Substitutions in a nanobody designed against a phage gp6-like head-tail connector protein

The target is a phage gp6-like head-tail connector protein from Bacillales.

Target sequence: MLNKVKERLNSLKVPISDEEDTLLNFSIDKVTNHIKTQTNQQEMPTELNEIAIDMVVGEFLYLKKSMGQLNIETIDFSPIAKQVQDGDTNVIYAIGAEDTPEAQFNAMVEYLQHKDYDFTKFRRLTW

Starting nanobody, numbered sequentially along the chain: EVQLVESGGGLVQPGGSLRLSCAASGRIENIYFMGWYRQAPGKGRELVAGITDDDDTKGYADSVKGRFTISRDNAKNTLYLQMNSLRPEDTAVYYCAFVERVDPYSYTDPADYWGQGTLVTVSS

Computed backbone of the complex, before any changes:
């Protein structure tokens, strides 16, 4: 997972250094724990890997921006704009339009966090 | 108007221990993240330890794992960092940080709070 998250961040032109590993690993653990709770499973289902990668990227970027540690003006939003095919058309418009970097960042993070995703399809009974 | 006040820093010998505290002067209702950062001379500010508001997830920098413990009290307004087996490379100004999500449906206006910092010096 970590390597795929780093690949996604590189495609967004987000610089990654060894100092970022702590927040990045924290974000992975947070997302993974959330999905395990939502699916009631000890291991995250592999079908959710791409959703989880999106959520980790979103969490990492949100926290970095919130702490003033991210220059959003250097982000390349085009990879996320291409990824939004069945999603919110308002998100697509915000990312792909001549909006401010702030508006593009907010739309990107909202998309990546998948806050409305329904995990009940993967929920296991506790036996 | 919320202010974070760090305490517990000081001068300590290698191998010693310190406990940092961070108290908020006001009410923070929707805490999303709490963390301890540090900044050594000539370096950037780095996350040392983080914790979610419900204690589900704690994370540590590899350089402090097994030596530092992040915790908070049940009131959610005080954050702690127990630092054991301190090393000279742990010398830094330590800052606490809280992130509040004011609107649960928006990621545009997080409220972040930073303390003024407390100096930790590890020297023989």
């Amino acid at each position: 997972m970590l390597n795929k998250v780093k690949e996604r961040l590189n495609s967004l032109k987000v610089p990654i250094s060894d100092e970022e590993d702590t927040l990045l690993n924290f974000s992975i653990d947070k997302v993974t724990n959330h999905i395990k709770t939502q699916t009631n499973q000890q291991e995250m289902p592999t079908e959710l890997n791409e959703i989880a990668i999106d959520m980790v990227v979103g969490e990492f970027l949100y926290l970095k921006k919130s702490m003033g540690q991210l220059n959003i003006e250097t982000i390349d939003f085009s990879p996320i704009a291409k990824q939004v095919q069945d999603g919110d058309t308002n998100v697509i418009y915000a990312i792909g339009a001549e909006d401010t970097p702030e508006a593009q960042f907010n739309a990107m993070v909202e998309y990546l966090q998948h806050k409305d995703y329904d995990f009940t399809k993967f929920r296991r009974l506790t036996w | 108007e919320v202010q974070l006040v760090e305490s517990g820093g000081g001068l300590v010998q290698p191998g010693g221990s310190l406990r940092l505290s961070c108290a908020a002067s006001g009410r923070i209702e929707n805490i999303y993240f709490m963390g301890w950062y540090r900044q050594a001379p000539g370096k950037g500010r780095e996350l040392v330890a983080g914790i979610t508001d419900d204690d589900d997830t704690k994370g540590y920098a590899d350089s402090v794992k097994g030596r530092f413990t992040i915790s908070r009290d049940n009131a959610k307004n005080t954050l702690y960092l127990q630092m054991n087996s301190l090393r000279p490379e742990d010398t830094a100004v330590y800052y606490c940080a809280f992130v509040e999500r004011v609107d649960p449906y928006s990621y545009t206006d997080p409220a972040d709070y930073w303390g003024q910092g407390t100096l930790v010096t590890v020297s023989s």

All structures and outcomes below come from a structure prediction model, and none has been tested experimentally.

The first trial changes Asp56 to Thr in CDR2 of the nanobody, where the aspartate makes no consistent contact with the target. The variant outperforms the starting sequence in silico and becomes the working design. The backbone of Thr56 forms a hydrogen bond with target Asn33. Since that bond does not use the side chain, the substitution may act indirectly, by adjusting the loop or removing a charge from an acidic stretch of CDR2.

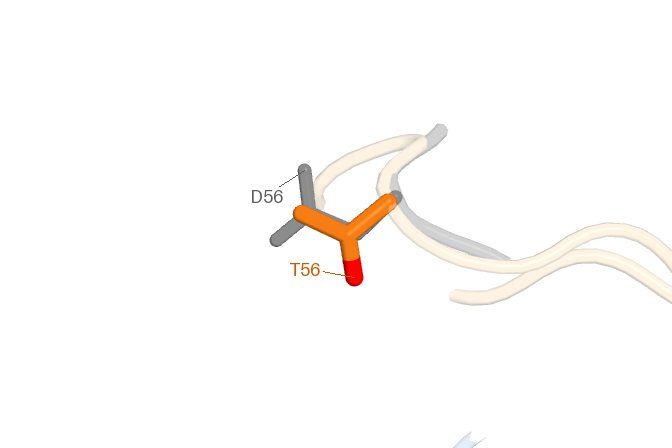
Asp56 to Thr, in the close-up colours of gray for the old side chain, orange for the new and blue for target residues, none of which is near enough to appear here. Each close-up shows one of several predicted models, with close polar atoms joined by dashes; the text follows the consensus of the predictions, so the two can differ.

The second trial changes Gly59 to Ser in CDR2, at a position that only grazes target Phe26. By the model, this variant is far less likely to bind, and Gly59 is kept. Ser59 packs against Phe26, and nanobody Phe33 reaches target Met67, but CDR3 loses hydrogen bonds to target Lys115 and Glu110 and packing against Val109. Even a small side chain here may shift the nanobody on the target, at a cost to distant contacts.

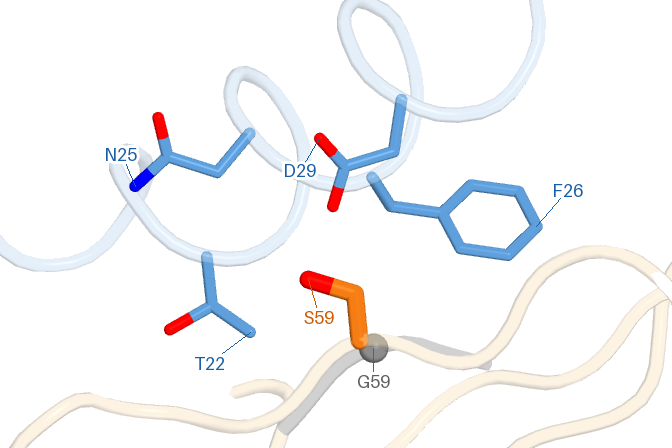
Gly59 to Ser, with target Thr22, Asn25, Phe26 and Asp29.

In the third trial, Asp112 to Gly removes a CDR3 side chain that rests against target Ser66. The result outperforms the working design in silico and replaces it. Gly112 forms a backbone-to-backbone hydrogen bond with Ser66. Nanobody Ala97 now packs on target Met67, Val99 packs on Leu63, and Trp114 forms a hydrogen bond with the Met67 backbone. In exchange, nanobody Tyr37 leaves Met67, and the hydrogen bonds from Thr56 to target Asn33 and from Ser106 to target Glu110 disappear. Glycine probably lets the two main chains approach without a carboxylate between them.

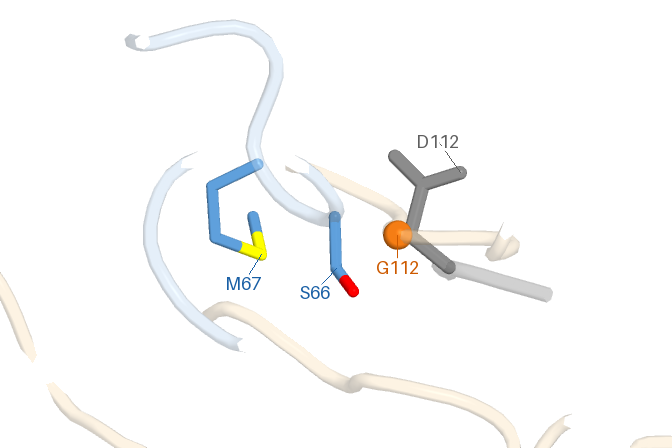
Asp112 to Gly, with target Ser66 and Met67.

The fourth trial changes Pro104 to Tyr in CDR3, where the proline lies at the fringe of target Glu110 and Lys115. The model rates the two designs about equally, so the proline stays. Tyr104 only brushes Lys115, which suggests that the large ring finds no surface to settle on.

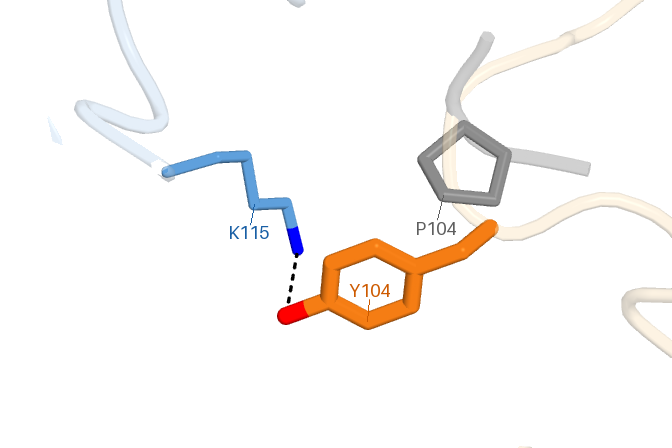
Pro104 to Tyr, with target Lys115.

The fifth trial, Phe33 to Tyr, adds a hydroxyl to a CDR1 ring that packs against target Phe26 and Leu63. Performance in silico is essentially unchanged, and Phe33 is retained. Tyr33 keeps both partners, while nanobody Tyr32 gains packing on target Lys30 and Val99 loses it on Leu63. The aromatic ring seems to be what this hydrophobic patch uses, as the hydroxyl forms no hydrogen bond with the target.

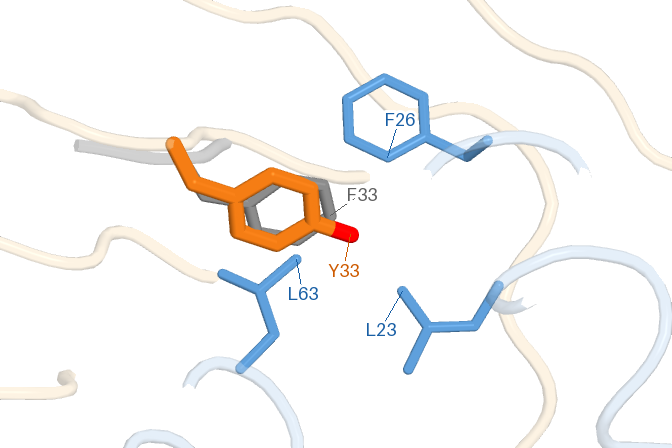
Phe33 to Tyr, with target Leu23, Phe26 and Leu63.

The sixth trial changes Tyr113 to Leu at the end of CDR3, where the tyrosine has only slight contact with target Met67. By the model, the variant is about as likely to bind as the working design, and it is not carried forward. Leu113 is equally peripheral. A backbone hydrogen bond appears between nanobody Arg45 and target Gln69, with no evident benefit.

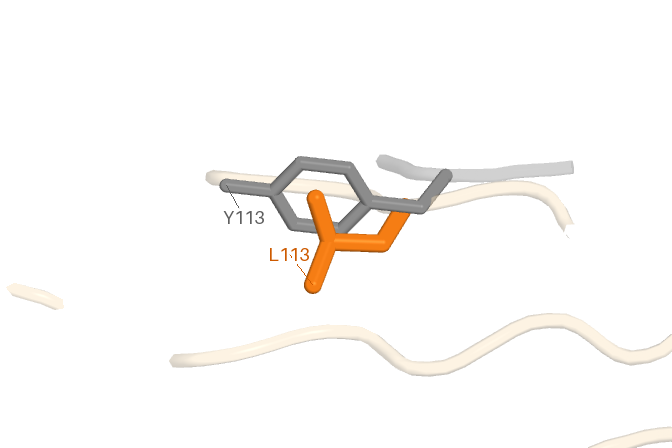
Close-up of Tyr113 to Leu.

The seventh trial changes Pro110 to Ser in CDR3, where the nanobody's proline packs on target Tyr62. This design is more likely to bind, by the model, and it becomes the working design. Ser110 preserves the packing and adds a hydrogen bond to target Ser66. Earlier in the loop, Ser106 regains its hydrogen bond to target Glu110 and the Tyr107 backbone bonds to the same glutamate, although Val99 loses its contact with target Leu63. Serine offers hydrogen-bond donors that proline lacks, and its freer backbone may help the loop fit the target's helices.

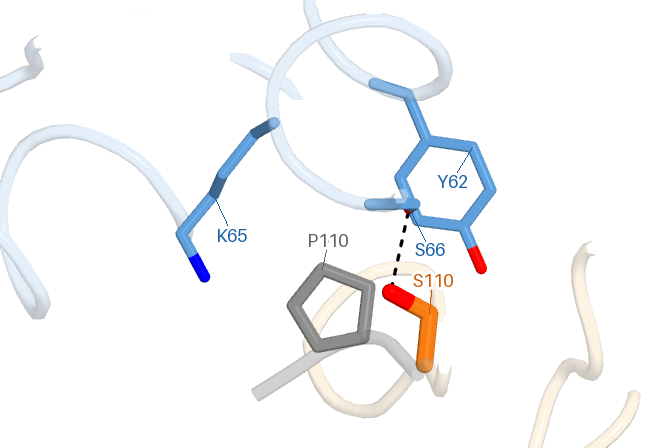
Pro110 to Ser, with target Tyr62, Lys65 and Ser66.

In the eighth trial, Thr108 to Val replaces a hydroxyl with a methyl group on a CDR3 residue that packs against target Asn106. The variant performs on a par with the working design in silico, and Thr108 remains. Val108 packs on both Asn106 and target Glu110, and its backbone forms a hydrogen bond with the glutamate. The threonine hydroxyl appears dispensable, and the added contacts bring no clear gain.

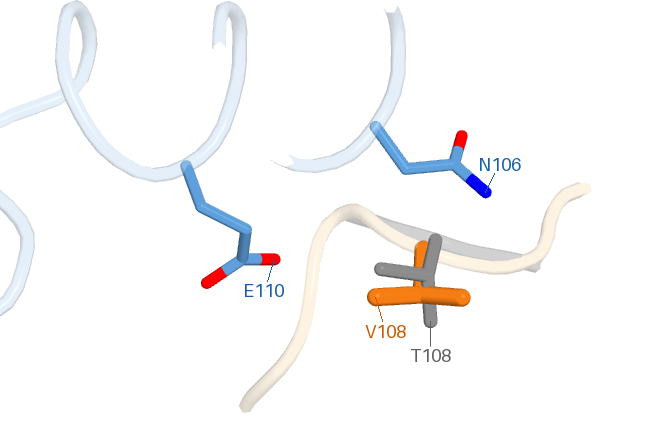
Thr108 to Val, with target Asn106 and Glu110.

The ninth trial changes Tyr32 to Phe in CDR1. The tyrosine forms hydrogen bonds with target Lys30 and Glu59 and packs against Glu59, Tyr62 and Leu63. The variant underperforms in silico and is set aside. Phe32 keeps that packing, also lies against Lys30 and bonds to it through the backbone, but the hydrogen bond to Glu59 is gone. The hydroxyl is the only chemical difference, so its pairing with the carboxylate is probably what is missed.

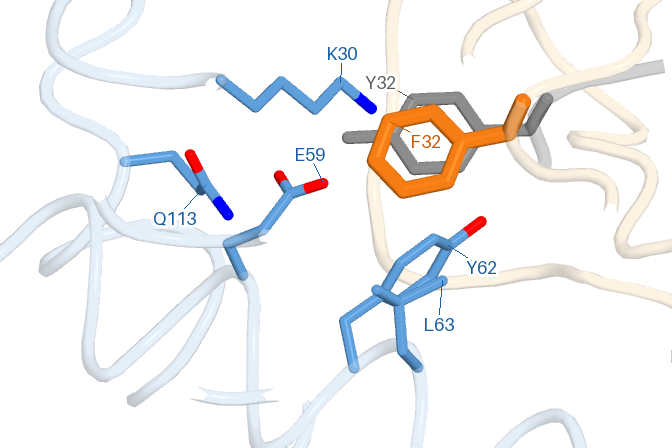
Tyr32 to Phe, with target Lys30, Glu59, Tyr62, Leu63 and Gln113.

The tenth trial changes Thr108 to Ser, removing a methyl group from the CDR3 residue that rests on target Asn106. The model finds little to choose between them, and the threonine is kept. Ser108 still packs on Asn106 and forms backbone and side-chain hydrogen bonds with target Glu110. Threonine, valine and serine all fare alike, so the position seems to accept small side chains whether polar or not.

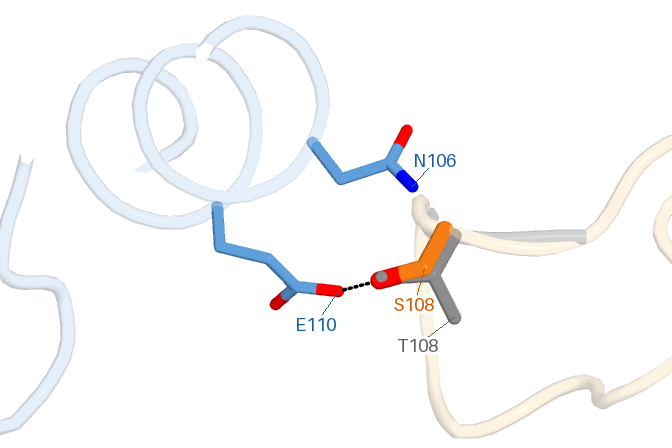
Thr108 to Ser, with target Asn106 and Glu110.

The eleventh trial, Tyr32 to Lys, places a positive charge where the CDR1 tyrosine bonds to target Lys30 and Glu59 and packs on Glu59, Tyr62 and Leu63. By the model, the variant is less likely to bind, and Tyr32 stays. Lys32 forms no salt bridge with Glu59 and makes only glancing contact with Lys30 and Tyr62. Nanobody Val99 regains target Leu63, while Tyr107 loses its backbone bond to target Glu110. Both replacements of Tyr32 forfeit the Glu59 hydrogen bond, which suggests that the site favors a hydroxyl held in place by a well-packed ring.

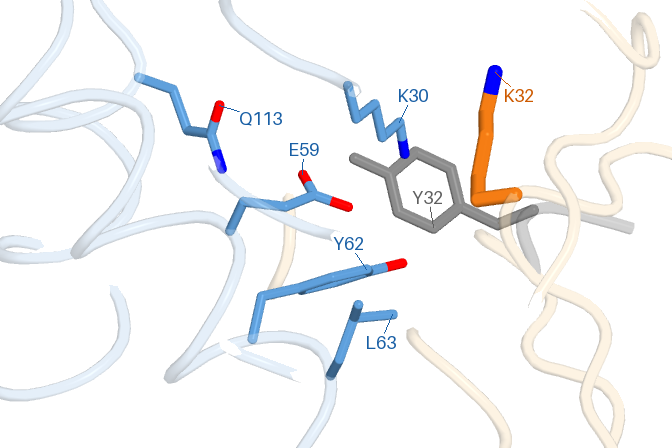
Tyr32 to Lys, with target Lys30, Glu59, Tyr62, Leu63 and Gln113.

The twelfth trial changes Asp109 to Gly in CDR3, where the aspartate lightly touches target Tyr62. The prediction is much the same, and the substitution is not adopted. The Gly109 backbone forms a hydrogen bond with Tyr62, and nanobody Thr108 gains one with target Glu110. These contacts do not explain the lack of improvement, though the extra flexibility of glycine could offset them.

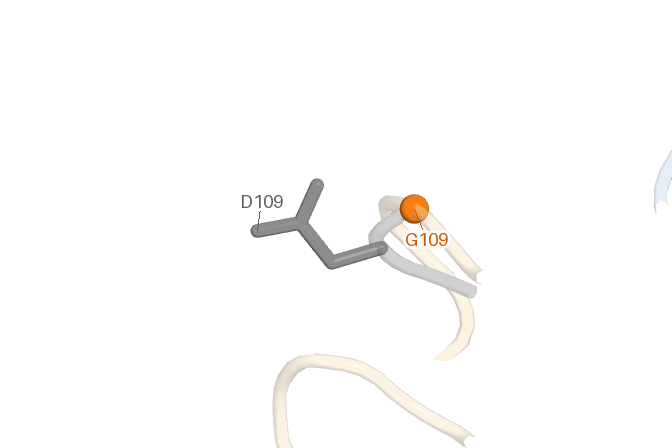
Close-up of Asp109 to Gly.

The thirteenth trial changes Arg101 to Lys, keeping the charge of a CDR3 residue that packs on target Tyr62. The variant neither outperforms nor underperforms appreciably in silico, so Arg101 is retained. Lys101 has only marginal contact with the ring, which implies that the arginine's packing contributes little.

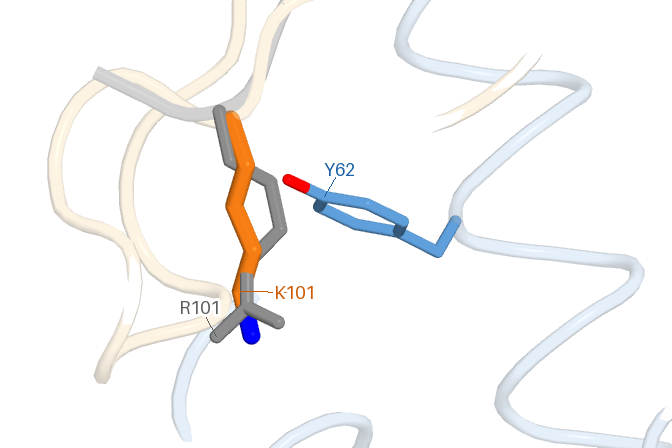
Arg101 to Lys, with target Tyr62.

In the fourteenth trial, Thr52 to Asp alters a CDR2 residue that packs against target Phe26 and Lys30. The modelled likelihood of binding hardly moves, and Thr52 stays. Asp52 remains against Lys30 but no longer packs on Phe26. Attraction to the lysine might make up for the lost packing, although no salt bridge is seen.

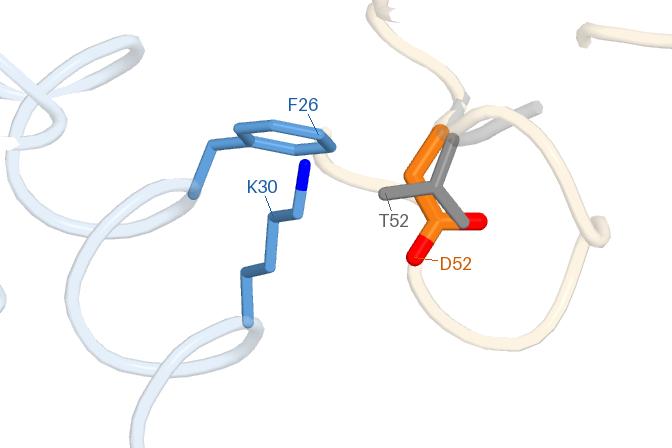
Thr52 to Asp, with target Phe26 and Lys30.

The fifteenth trial changes Ala111 to Val in CDR3, where the alanine only skims target Ser66. The two designs perform comparably in silico, and the alanine is kept. Val111 comes no more firmly into contact, so its extra bulk probably lies outside the interface. Nanobody Thr108 again picks up a hydrogen bond to target Glu110 without apparent effect.

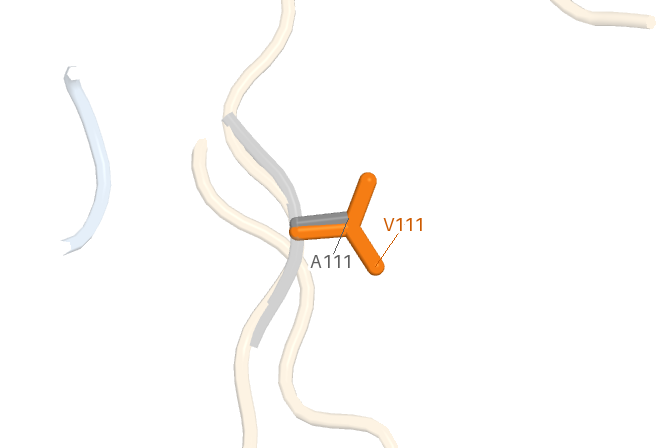
Close-up of Ala111 to Val.

The sixteenth trial changes Gly50 to Arg in CDR2, where the glycine makes faint contact with target Phe26. The variant underperforms by a wide margin in silico and is discarded. The model cannot place it on the target with confidence, so no contacts can be assigned. A long, charged side chain plausibly has no room beside Phe26, and it could also be repelled by target Lys30.

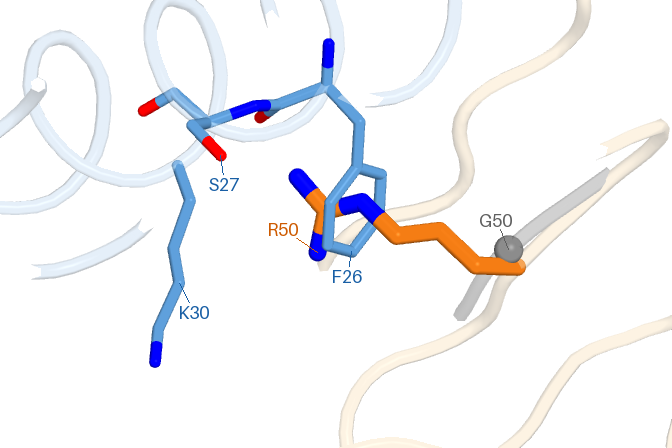
Gly50 to Arg, with the variant laid onto the working design's pose and target Phe26, Ser27 and Lys30 shown.

The best design overall carries Asp56 to Thr, Asp112 to Gly and Pro110 to Ser. By the model, it is far more likely to bind than the starting nanobody, and its interface is predicted with confidence.

Final sequence: EVQLVESGGGLVQPGGSLRLSCAASGRIENIYFMGWYRQAPGKGRELVAGITDDDTTKGYADSVKGRFTISRDNAKNTLYLQMNSLRPEDTAVYYCAFVERVDPYSYTDSAGYWGQGTLVTVSS

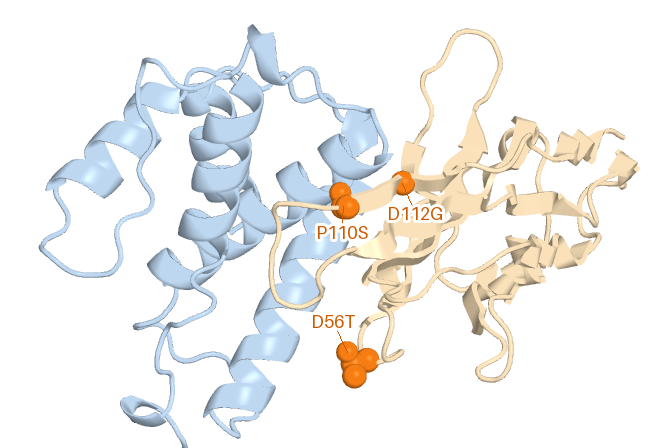
The final complex, with the target in pale blue, the nanobody in pale orange and the side chains that differ from the start as orange spheres.

The predictions favor a binder that covers the target's helical surface with aromatic rings and leaves room for close approach. Nanobody position 32 is best served by tyrosine, whose ring packs on target Tyr62 and Leu63 and whose hydroxyl probably engages Glu59. At position 33, either phenylalanine or tyrosine suits target Phe26 and Leu63. Around target Ser66 and Met67, the predictions favor small CDR3 residues that can form hydrogen bonds, with serine at 110 and glycine at 112. Threonine is preferred to aspartate at 56, although it has no steady contact in the final complex.

Other predicted contacts come from nanobody residues that were never varied. Tyr107 lies against target Tyr62, Val109, Glu110 and Gln113, while Ala97, Val99 and Trp114 surround Met67. Leu47 covers target Thr22 and Leu23, and Thr57, Tyr105 and Ser106 form hydrogen bonds with target Asn33, Lys115 and Glu110, respectively.

The predictions argue most strongly against adding bulk beside target Phe26, where glycine is favored at nanobody positions 50 and 59, and they also argue against replacing Tyr32. The substitutions tried at nanobody positions 52, 101, 104, 108, 109, 111 and 113 make little difference even when they add hydrogen bonds, so a new contact alone is a poor guide to predicted binding.